Student: What is the target, and where does the binder sit on it?

Tutor: It is a DUF1971 domain-containing protein from Pseudovibrio japonicus. The binder, a nanobody, is modelled against a site made of strands, loops and short helical stretches. Every structure and outcome here is a computed prediction, and real binding may differ.

Student: The target sequence is: MPLLDLKLPDGVVKYSTTKEFSEGSFPKALERDHSTKPGVWGVLCVTSGSVVFHDVKLNETREIQTGEKQVILPETLHSARASKDARFFVEFYSANQEQPKGAAEEGA

The starting nanobody is: QVQLVESGGGLVQAGGSLRLSCAASGFTLGHHATYWYRQAPGKEREWVAAIIWPFDIIEYADSVKGRFTISRDNAKNTVYLQMNSLKPEDTAVYYCYVVGLKEYWGQGTQVTVSA

Folding the sequences together gives this model.
């Protein structure tokens, strides 16, 4: 396994998300290999349809179904291809001590 | 309290240029995904551009690709939308949008492009 067994490390916290993507708003760049910044984990959350996620370094692929999530490791090349009916978003996590200065924000 | 304030809108002739600014207070924009949306009279709000810092991705709607450029200045905690070769159909209120721990919208800035 691999992709399914990936977990967020202890001590990271969510600090942001993307908007929810759907057909017509899915950034084409996500279908090409890309990576997260150093110290930033992602969690891909599928709310409708499915997303095929590929991690280049692990050479692993997983089809993530509605209601499922996928951990994205920092700095690794990965890609995502969404089904026609997919809706999904990505949560971003970092460690408190490792967050870039000014990354923390206050909600209203 | 978190605020997003757009500025830089105005009246411009077709073919002209404007630069919009979205200045944030209460949090740091530079680590978030920031989006520009627009809403023309009688139409639904539509996405225009995105800068997704965690993925180092910049993306545009097809209708503005090649004419608009999104960028940011972390020292000023501001995201910009440079709009070139403006057309009457670009007339709209432009909004900046960020999702941090919750959703934040700016108040909008009017852009009017005359023939």
């Amino acid at each position: 396994m691999p992709l399914l067994d990936l977990k967020l490390p202890d001590g990271v916290v969510k600090y942001s998300t993307t908007k929810e993507f759907s057909e017509g708003s899915f950034p084409k760049a996500l279908e090409r290999d890309h990576s997260t910044k150093p110290g930033v984990w992602g969690v891909l959350c599928v709310t409708s349809g499915s997303v095929v996620f590929h991690d280049v370094k692990l050479n692993e692929t997983r089809e993530i179904q509605t209601g499922e999530k996928q951990v994205i490791l920092p700095e690794t090349l990965h890609s995502a291809r969404a089904s026609k009916d997919a809706r999904f978003f990505v949560e971003f996590y970092s460690a408190n001590q490792e967050q870039p200065k000014g990354a923390a924000e206050e909600g209203a | 309290q978190v605020q997003l304030v757009e500025s830089g809108g105005g009246l411009v002739q077709a073919g002209g240029s404007l630069r919009l600014s979205c200045a944030a207070s209460g949090f740091t924009l530079g680590h978030h995904a920031t989006y520009w949306y627009r809403q023309a009279p009688g139409k639904e709000r539509e996405w225009v551009a995105a800068i997704i810092w965690p993925f180092d991705i910049i993306e545009y709607a097809d209708s503005v690709k090649g004419r608009f450029t999104i960028s940011r200045d972390n020292a000023k905690n501001t995201v910009y939308l440079q709009m070139n070769s403006l057309k009457p159909e670009d007339t709209a209120v432009y909004y900046c949008y960020v999702v941090g721990l919750k959703e934040y919208w700016g108040q909008g800035t009017q852009v009017t492009v005359s023939a």

Numbering runs sequentially along each chain, without an antibody scheme. What does Y97D do in the first round?

Tutor: It ranks far lower than the start. Binder Y97, at the base of CDR3, only grazes target K19, yet with aspartate the model cannot place the nanobody reliably. That faint contact does not explain so large a drop.

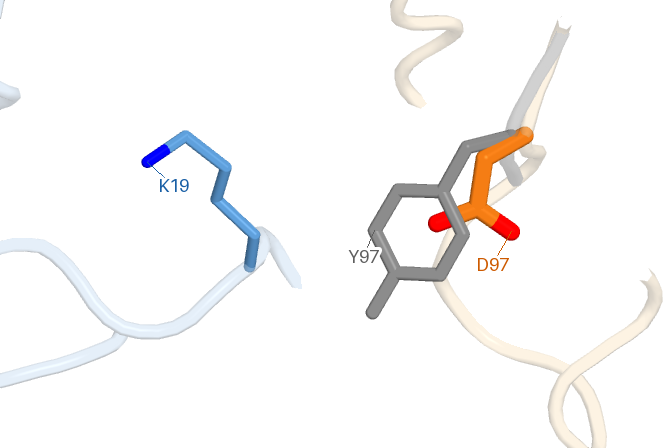
Y97D laid onto the earlier design's pose near target K19, with the old side chain gray, the new one orange and target residues blue. Throughout, dashed lines are the polar contacts of just the one model drawn; the description keeps to bonds found in a majority of the models.

Student: What about I57E, in CDR2?

Tutor: This also ranks far lower. The isoleucine rests against target A29, L30 and H34, while the glutamate variant has no dependable pose. A charge probably suits this largely nonpolar patch poorly.

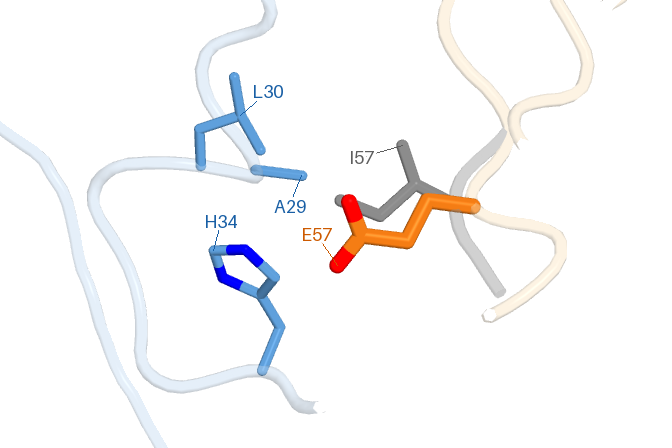
I57E laid onto the earlier design's pose, with target A29, L30 and H34.

Student: And D56E, next door?

Tutor: The ranking is about the same, so the starting design stays. Either acid lies against target K37 and forms a salt bridge with it, suggesting that the extra length matters little. Binder L101 also picks up a contact with target K14.

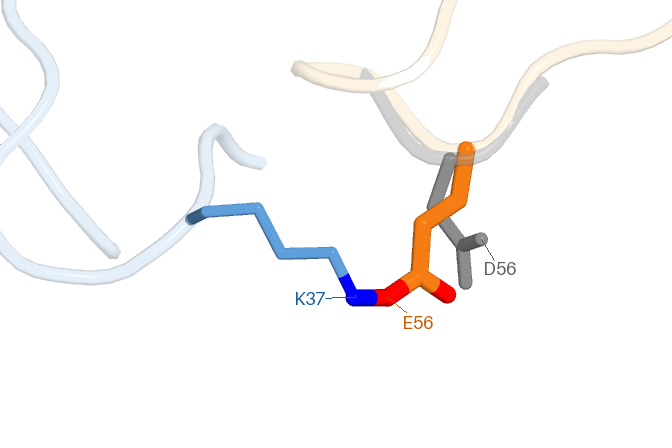
D56E beside target K37.

Student: How does F55T fare?

Tutor: It ranks lower. This CDR2 phenylalanine nestles among target L30, H34, T36, H78, V90 and F92, and with threonine the placement becomes uncertain. A small polar side chain is probably a poor match for that mostly hydrophobic pocket.

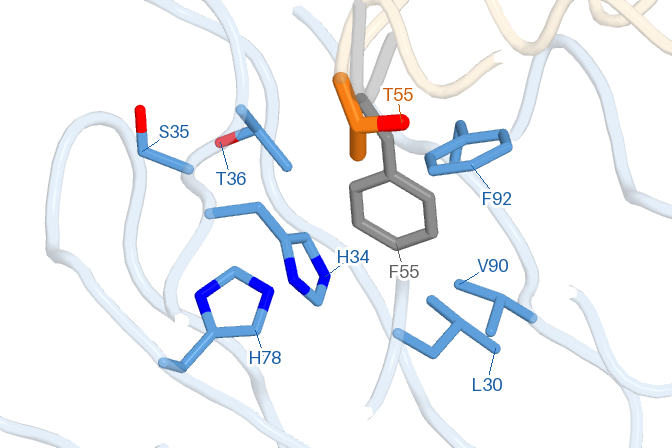
F55T with target L30, H34, S35, T36, H78, V90 and F92.

Student: What happens with H31R, in CDR1?

Tutor: It ranks higher and becomes the best design so far. The histidine has a backbone hydrogen bond to target Y15 and touches P100. Arginine keeps both, adds contact with target Y15, E98 and Q99, and hydrogen bonds to S94. Its length and polar tip seem to reach surface that histidine cannot.

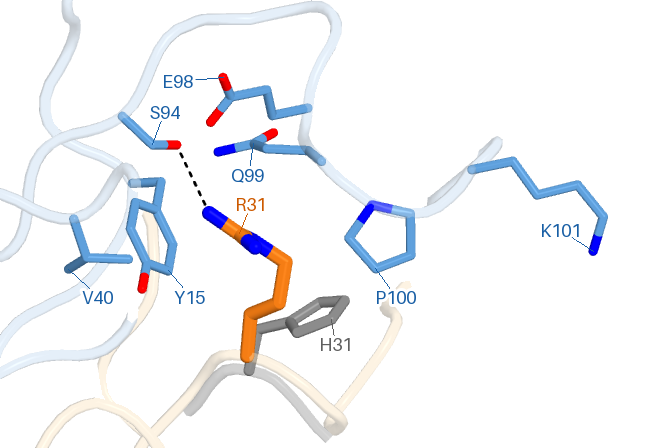
H31R with target Y15, V40, S94, E98, Q99, P100 and K101.

Student: With R31 in place, what comes of W53E/Y97Q?

Tutor: The pair ranks higher, and both are carried forward. In CDR2, tryptophan lies against target K37 and V40; glutamate gives up V40 but forms a salt bridge with K37, as binder D56 loses its own. Q97 grazes target K19 just as tyrosine does.

Elsewhere, binder D62 gains a salt bridge with target K28, and binder V99 reaches target T18 and K19. Binder R31 loses its backbone bond to target Y15, and binder I57 its contact with target L30. The charge pairing at 53 may help, but neither substitution is tested alone, so neither can take the credit.

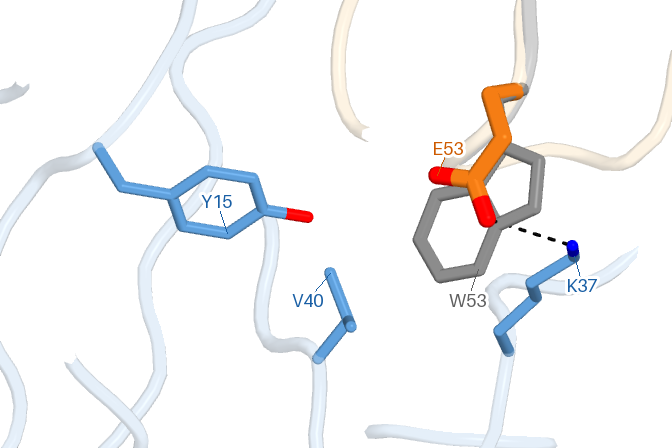
W53E with target Y15, K37 and V40.

Student: How about Y35T, at the end of CDR1?

Tutor: That ranks far lower. The tyrosine lies along target K19 and hydrogen bonds to its backbone, whereas threonine hardly reaches it. Binder H32 and A33 find new contacts, but the H32 bond to target S16 goes, as do links from binder E59 and D62 to target A29 and K28. Both side chains have a hydroxyl, so the ring's reach seems to be what counts.

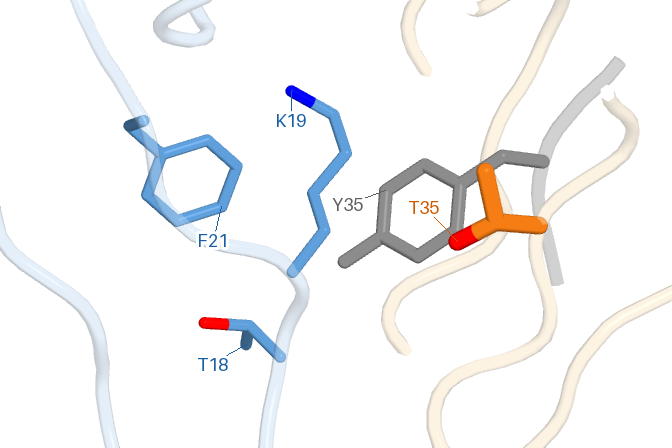
Y35T with target T18, K19 and F21.

Student: What does R31H/L101T give?

Tutor: A design that ranks far lower. By now binder R31 touches target Y15, hydrogen bonds to S94 and forms a salt bridge with E98; histidine merely skims the area. In CDR3, leucine contacts target K14, Y15 and E106, while threonine keeps only Y15. Binder G100 also loses a hydrogen bond to target T17. Undoing the arginine probably contributes, given its earlier gain, but the share due to L101T is unknown.

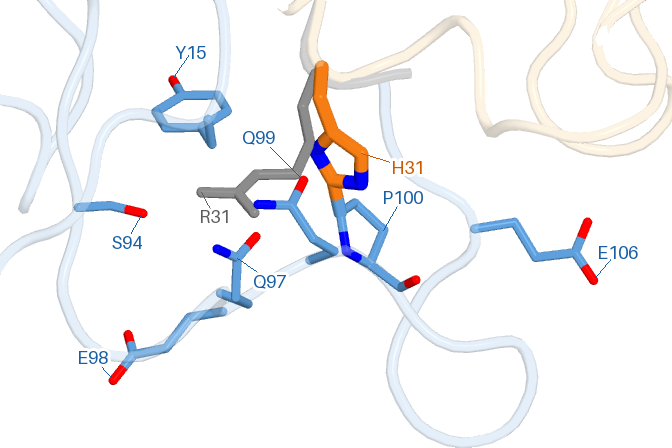
R31H with target Y15, S94, Q97, E98, Q99, P100 and E106.

Student: And H32I, in CDR1?

Tutor: It ranks far lower too. Histidine sits against target Y15 and S16 and hydrogen bonds to S16. Isoleucine still touches S16, but its side chain cannot make that bond, and the Y15 contact goes. Binder E53, E59 and V99 lose contacts as well, so the histidine may help position the wider interface.

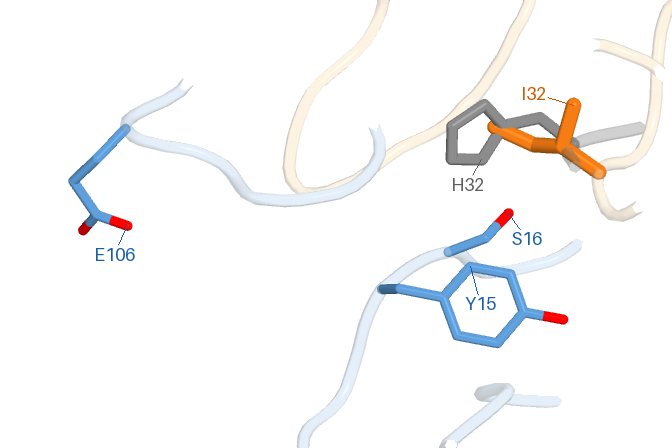
H32I with target Y15, S16 and E106.

Student: What is the result of V99T, in CDR3?

Tutor: This ranks higher and is now the best design so far. Valine has a backbone hydrogen bond to target S16 and leans on T17, T18 and K19. Threonine keeps the S16 bond and the T18 and K19 contacts, and trades nonpolar contact with T17 for a hydrogen bond to its backbone. The two side chains have similar shapes, so the hydroxyl probably satisfies a polar group at little cost in fit. Binder I57 also regains target L30, and binder E59 bonds to the backbone of target K28.

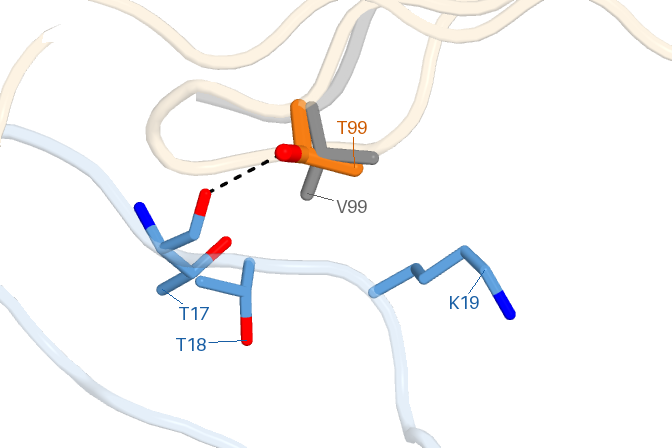
V99T with target T17, T18 and K19.

Student: Back at binder position 32, how does H32F do?

Tutor: Far lower in the ranking. Phenylalanine touches target Y15 and P100 but loses histidine's contact and hydrogen bond with S16. Binder T99 also loses its bond to the target T17 backbone. A ring alone appears insufficient, and both replacements here lack histidine's hydrogen-bonding nitrogens.

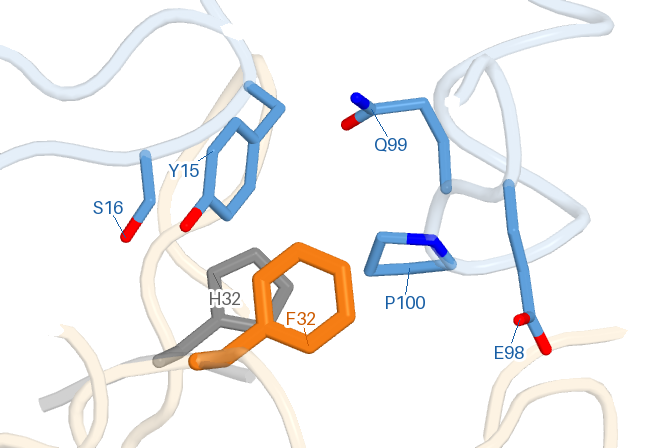
H32F with target Y15, S16, E98, Q99 and P100.

Student: What about F55I?

Tutor: It ranks about level, and F55 stays. Isoleucine keeps the phenylalanine's contacts with target H34, T36 and F92, though it misses L30 and V90. Taken with the threonine result, this suggests that the pocket needs hydrophobic bulk more than an aromatic ring.

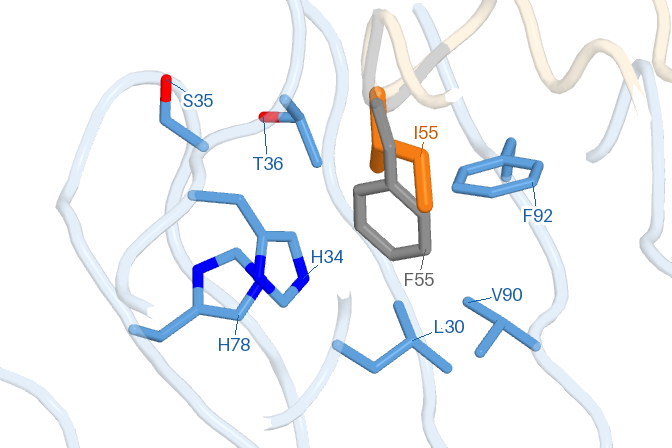
F55I with target L30, H34, S35, T36, H78, V90 and F92.

Student: And G100S, in CDR3?

Tutor: That ranks lower. The glycine's backbone hydrogen bonds with target T17. Serine keeps the backbone-to-backbone link but loses the rest of that bonding, while neighboring binder T99 loses its bond to the T17 backbone and its contact with target K19. A side chain here may nudge the loop out of position.

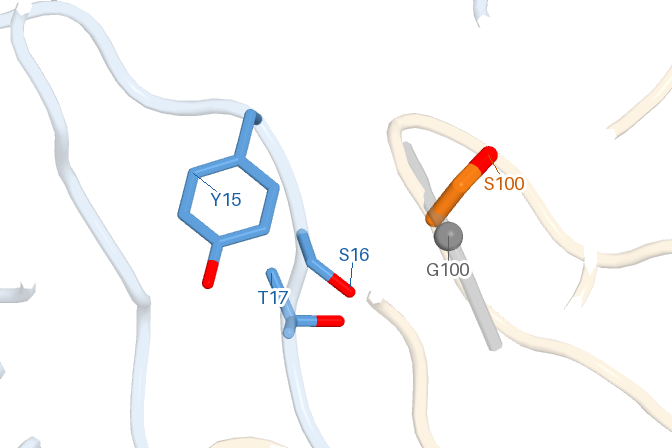
G100S with target Y15, S16 and T17.

Student: How does P54R turn out, in CDR2?

Tutor: It ranks far lower. Proline rests on target F92 and shares a backbone hydrogen bond with K37, but arginine leaves the model unsure where the nanobody sits. Proline may hold the loop in shape, and a long positive side chain may also be unwelcome near that lysine.

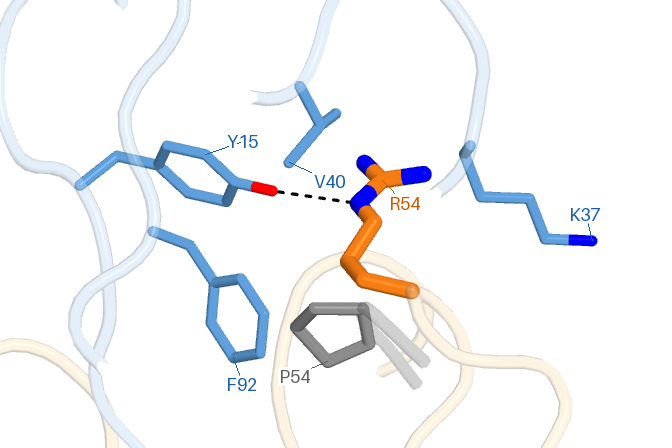
P54R with target Y15, K37, V40 and F92.

Student: What does G100A do?

Tutor: It ranks lower. Alanine retains glycine's hydrogen bonding with target T17, yet binder T99 again loses its bond to that residue's backbone, and framework W47 loses target K19 and S25. Since serine and alanine both disturb T99, glycine's small size or backbone freedom probably lets this stretch sit properly.

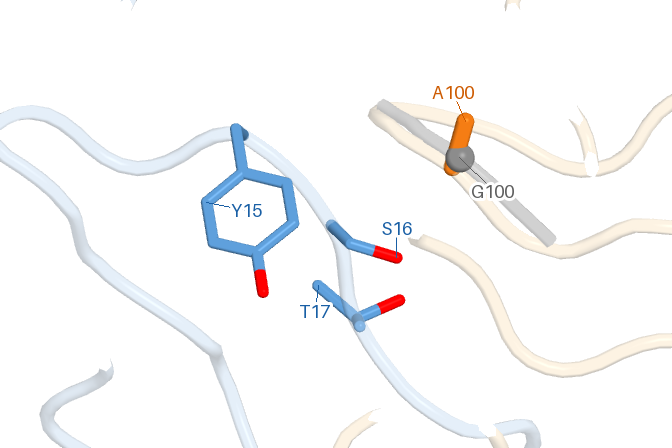
G100A with target Y15, S16 and T17.

Student: And F27M, in CDR1?

Tutor: It also ranks lower. Phenylalanine only brushes target E105, and methionine only brushes E106, which explains little. Binder W47 loses target K19 and S25, binder I52 loses target F21, and binder R72 comes near the like-charged target K37. The ring may support the nanobody's own loop structure, so the effect could be indirect.

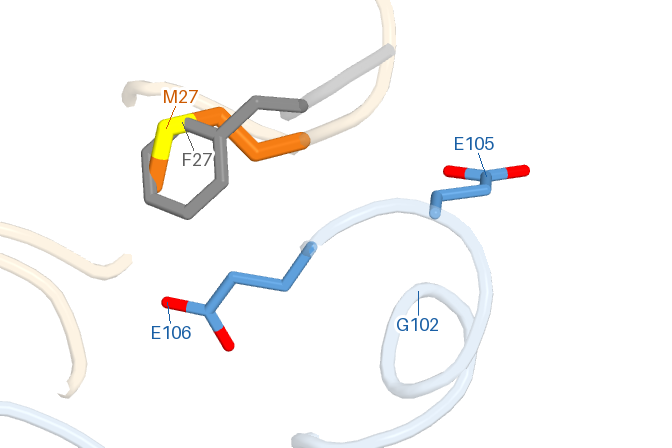
F27M with target G102, E105 and E106.

Student: Which design is best overall?

Tutor: The one carrying H31R/W53E/Y97Q/V99T, which ranks far higher than the start and has a confidently predicted interface. Its sequence is: QVQLVESGGGLVQAGGSLRLSCAASGFTLGRHATYWYRQAPGKEREWVAAIIEPFDIIEYADSVKGRFTISRDNAKNTVYLQMNSLKPEDTAVYYCQVTGLKEYWGQGTQVTVSA

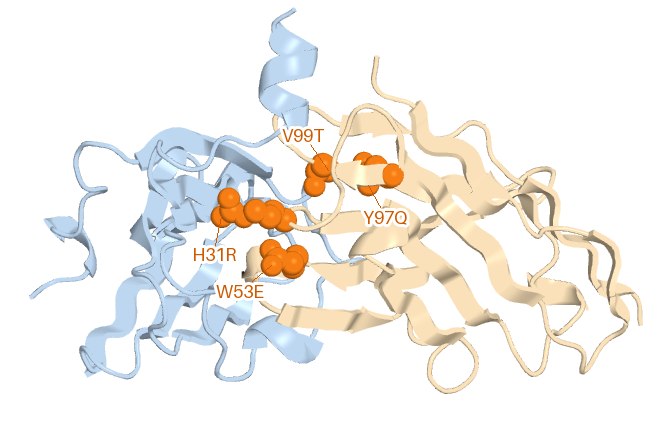
The whole final complex, with the target pale blue, the binder pale orange and side chains that differ from the start as orange spheres.

Student: So what does this target want from a binder?

Tutor: Along target Y15 to K19, the predictions favor well-placed hydrogen bonds: binder H32 to S16, a long Y35 to the K19 backbone, and T99 to the T17 backbone, with glycine beside it at 100. They also favor arginine at binder 31, reaching target Y15 and E98.

Around target L30, H34 and F92, they favor nonpolar CDR2 side chains: proline at 54, phenylalanine or isoleucine at 55, and isoleucine at 57. Acids at binder 53 and 62 pair with target K37 and K28, although their separate value is untested.

The predictions argue against charge at binder 54 or 57, small polar side chains at 35 or 55, purely hydrophobic ones at 32, and even a small side chain at 100. Positions with little target contact also call for care: avoid methionine at 27 and aspartate at 97, even though glutamine at 97 is part of the best design.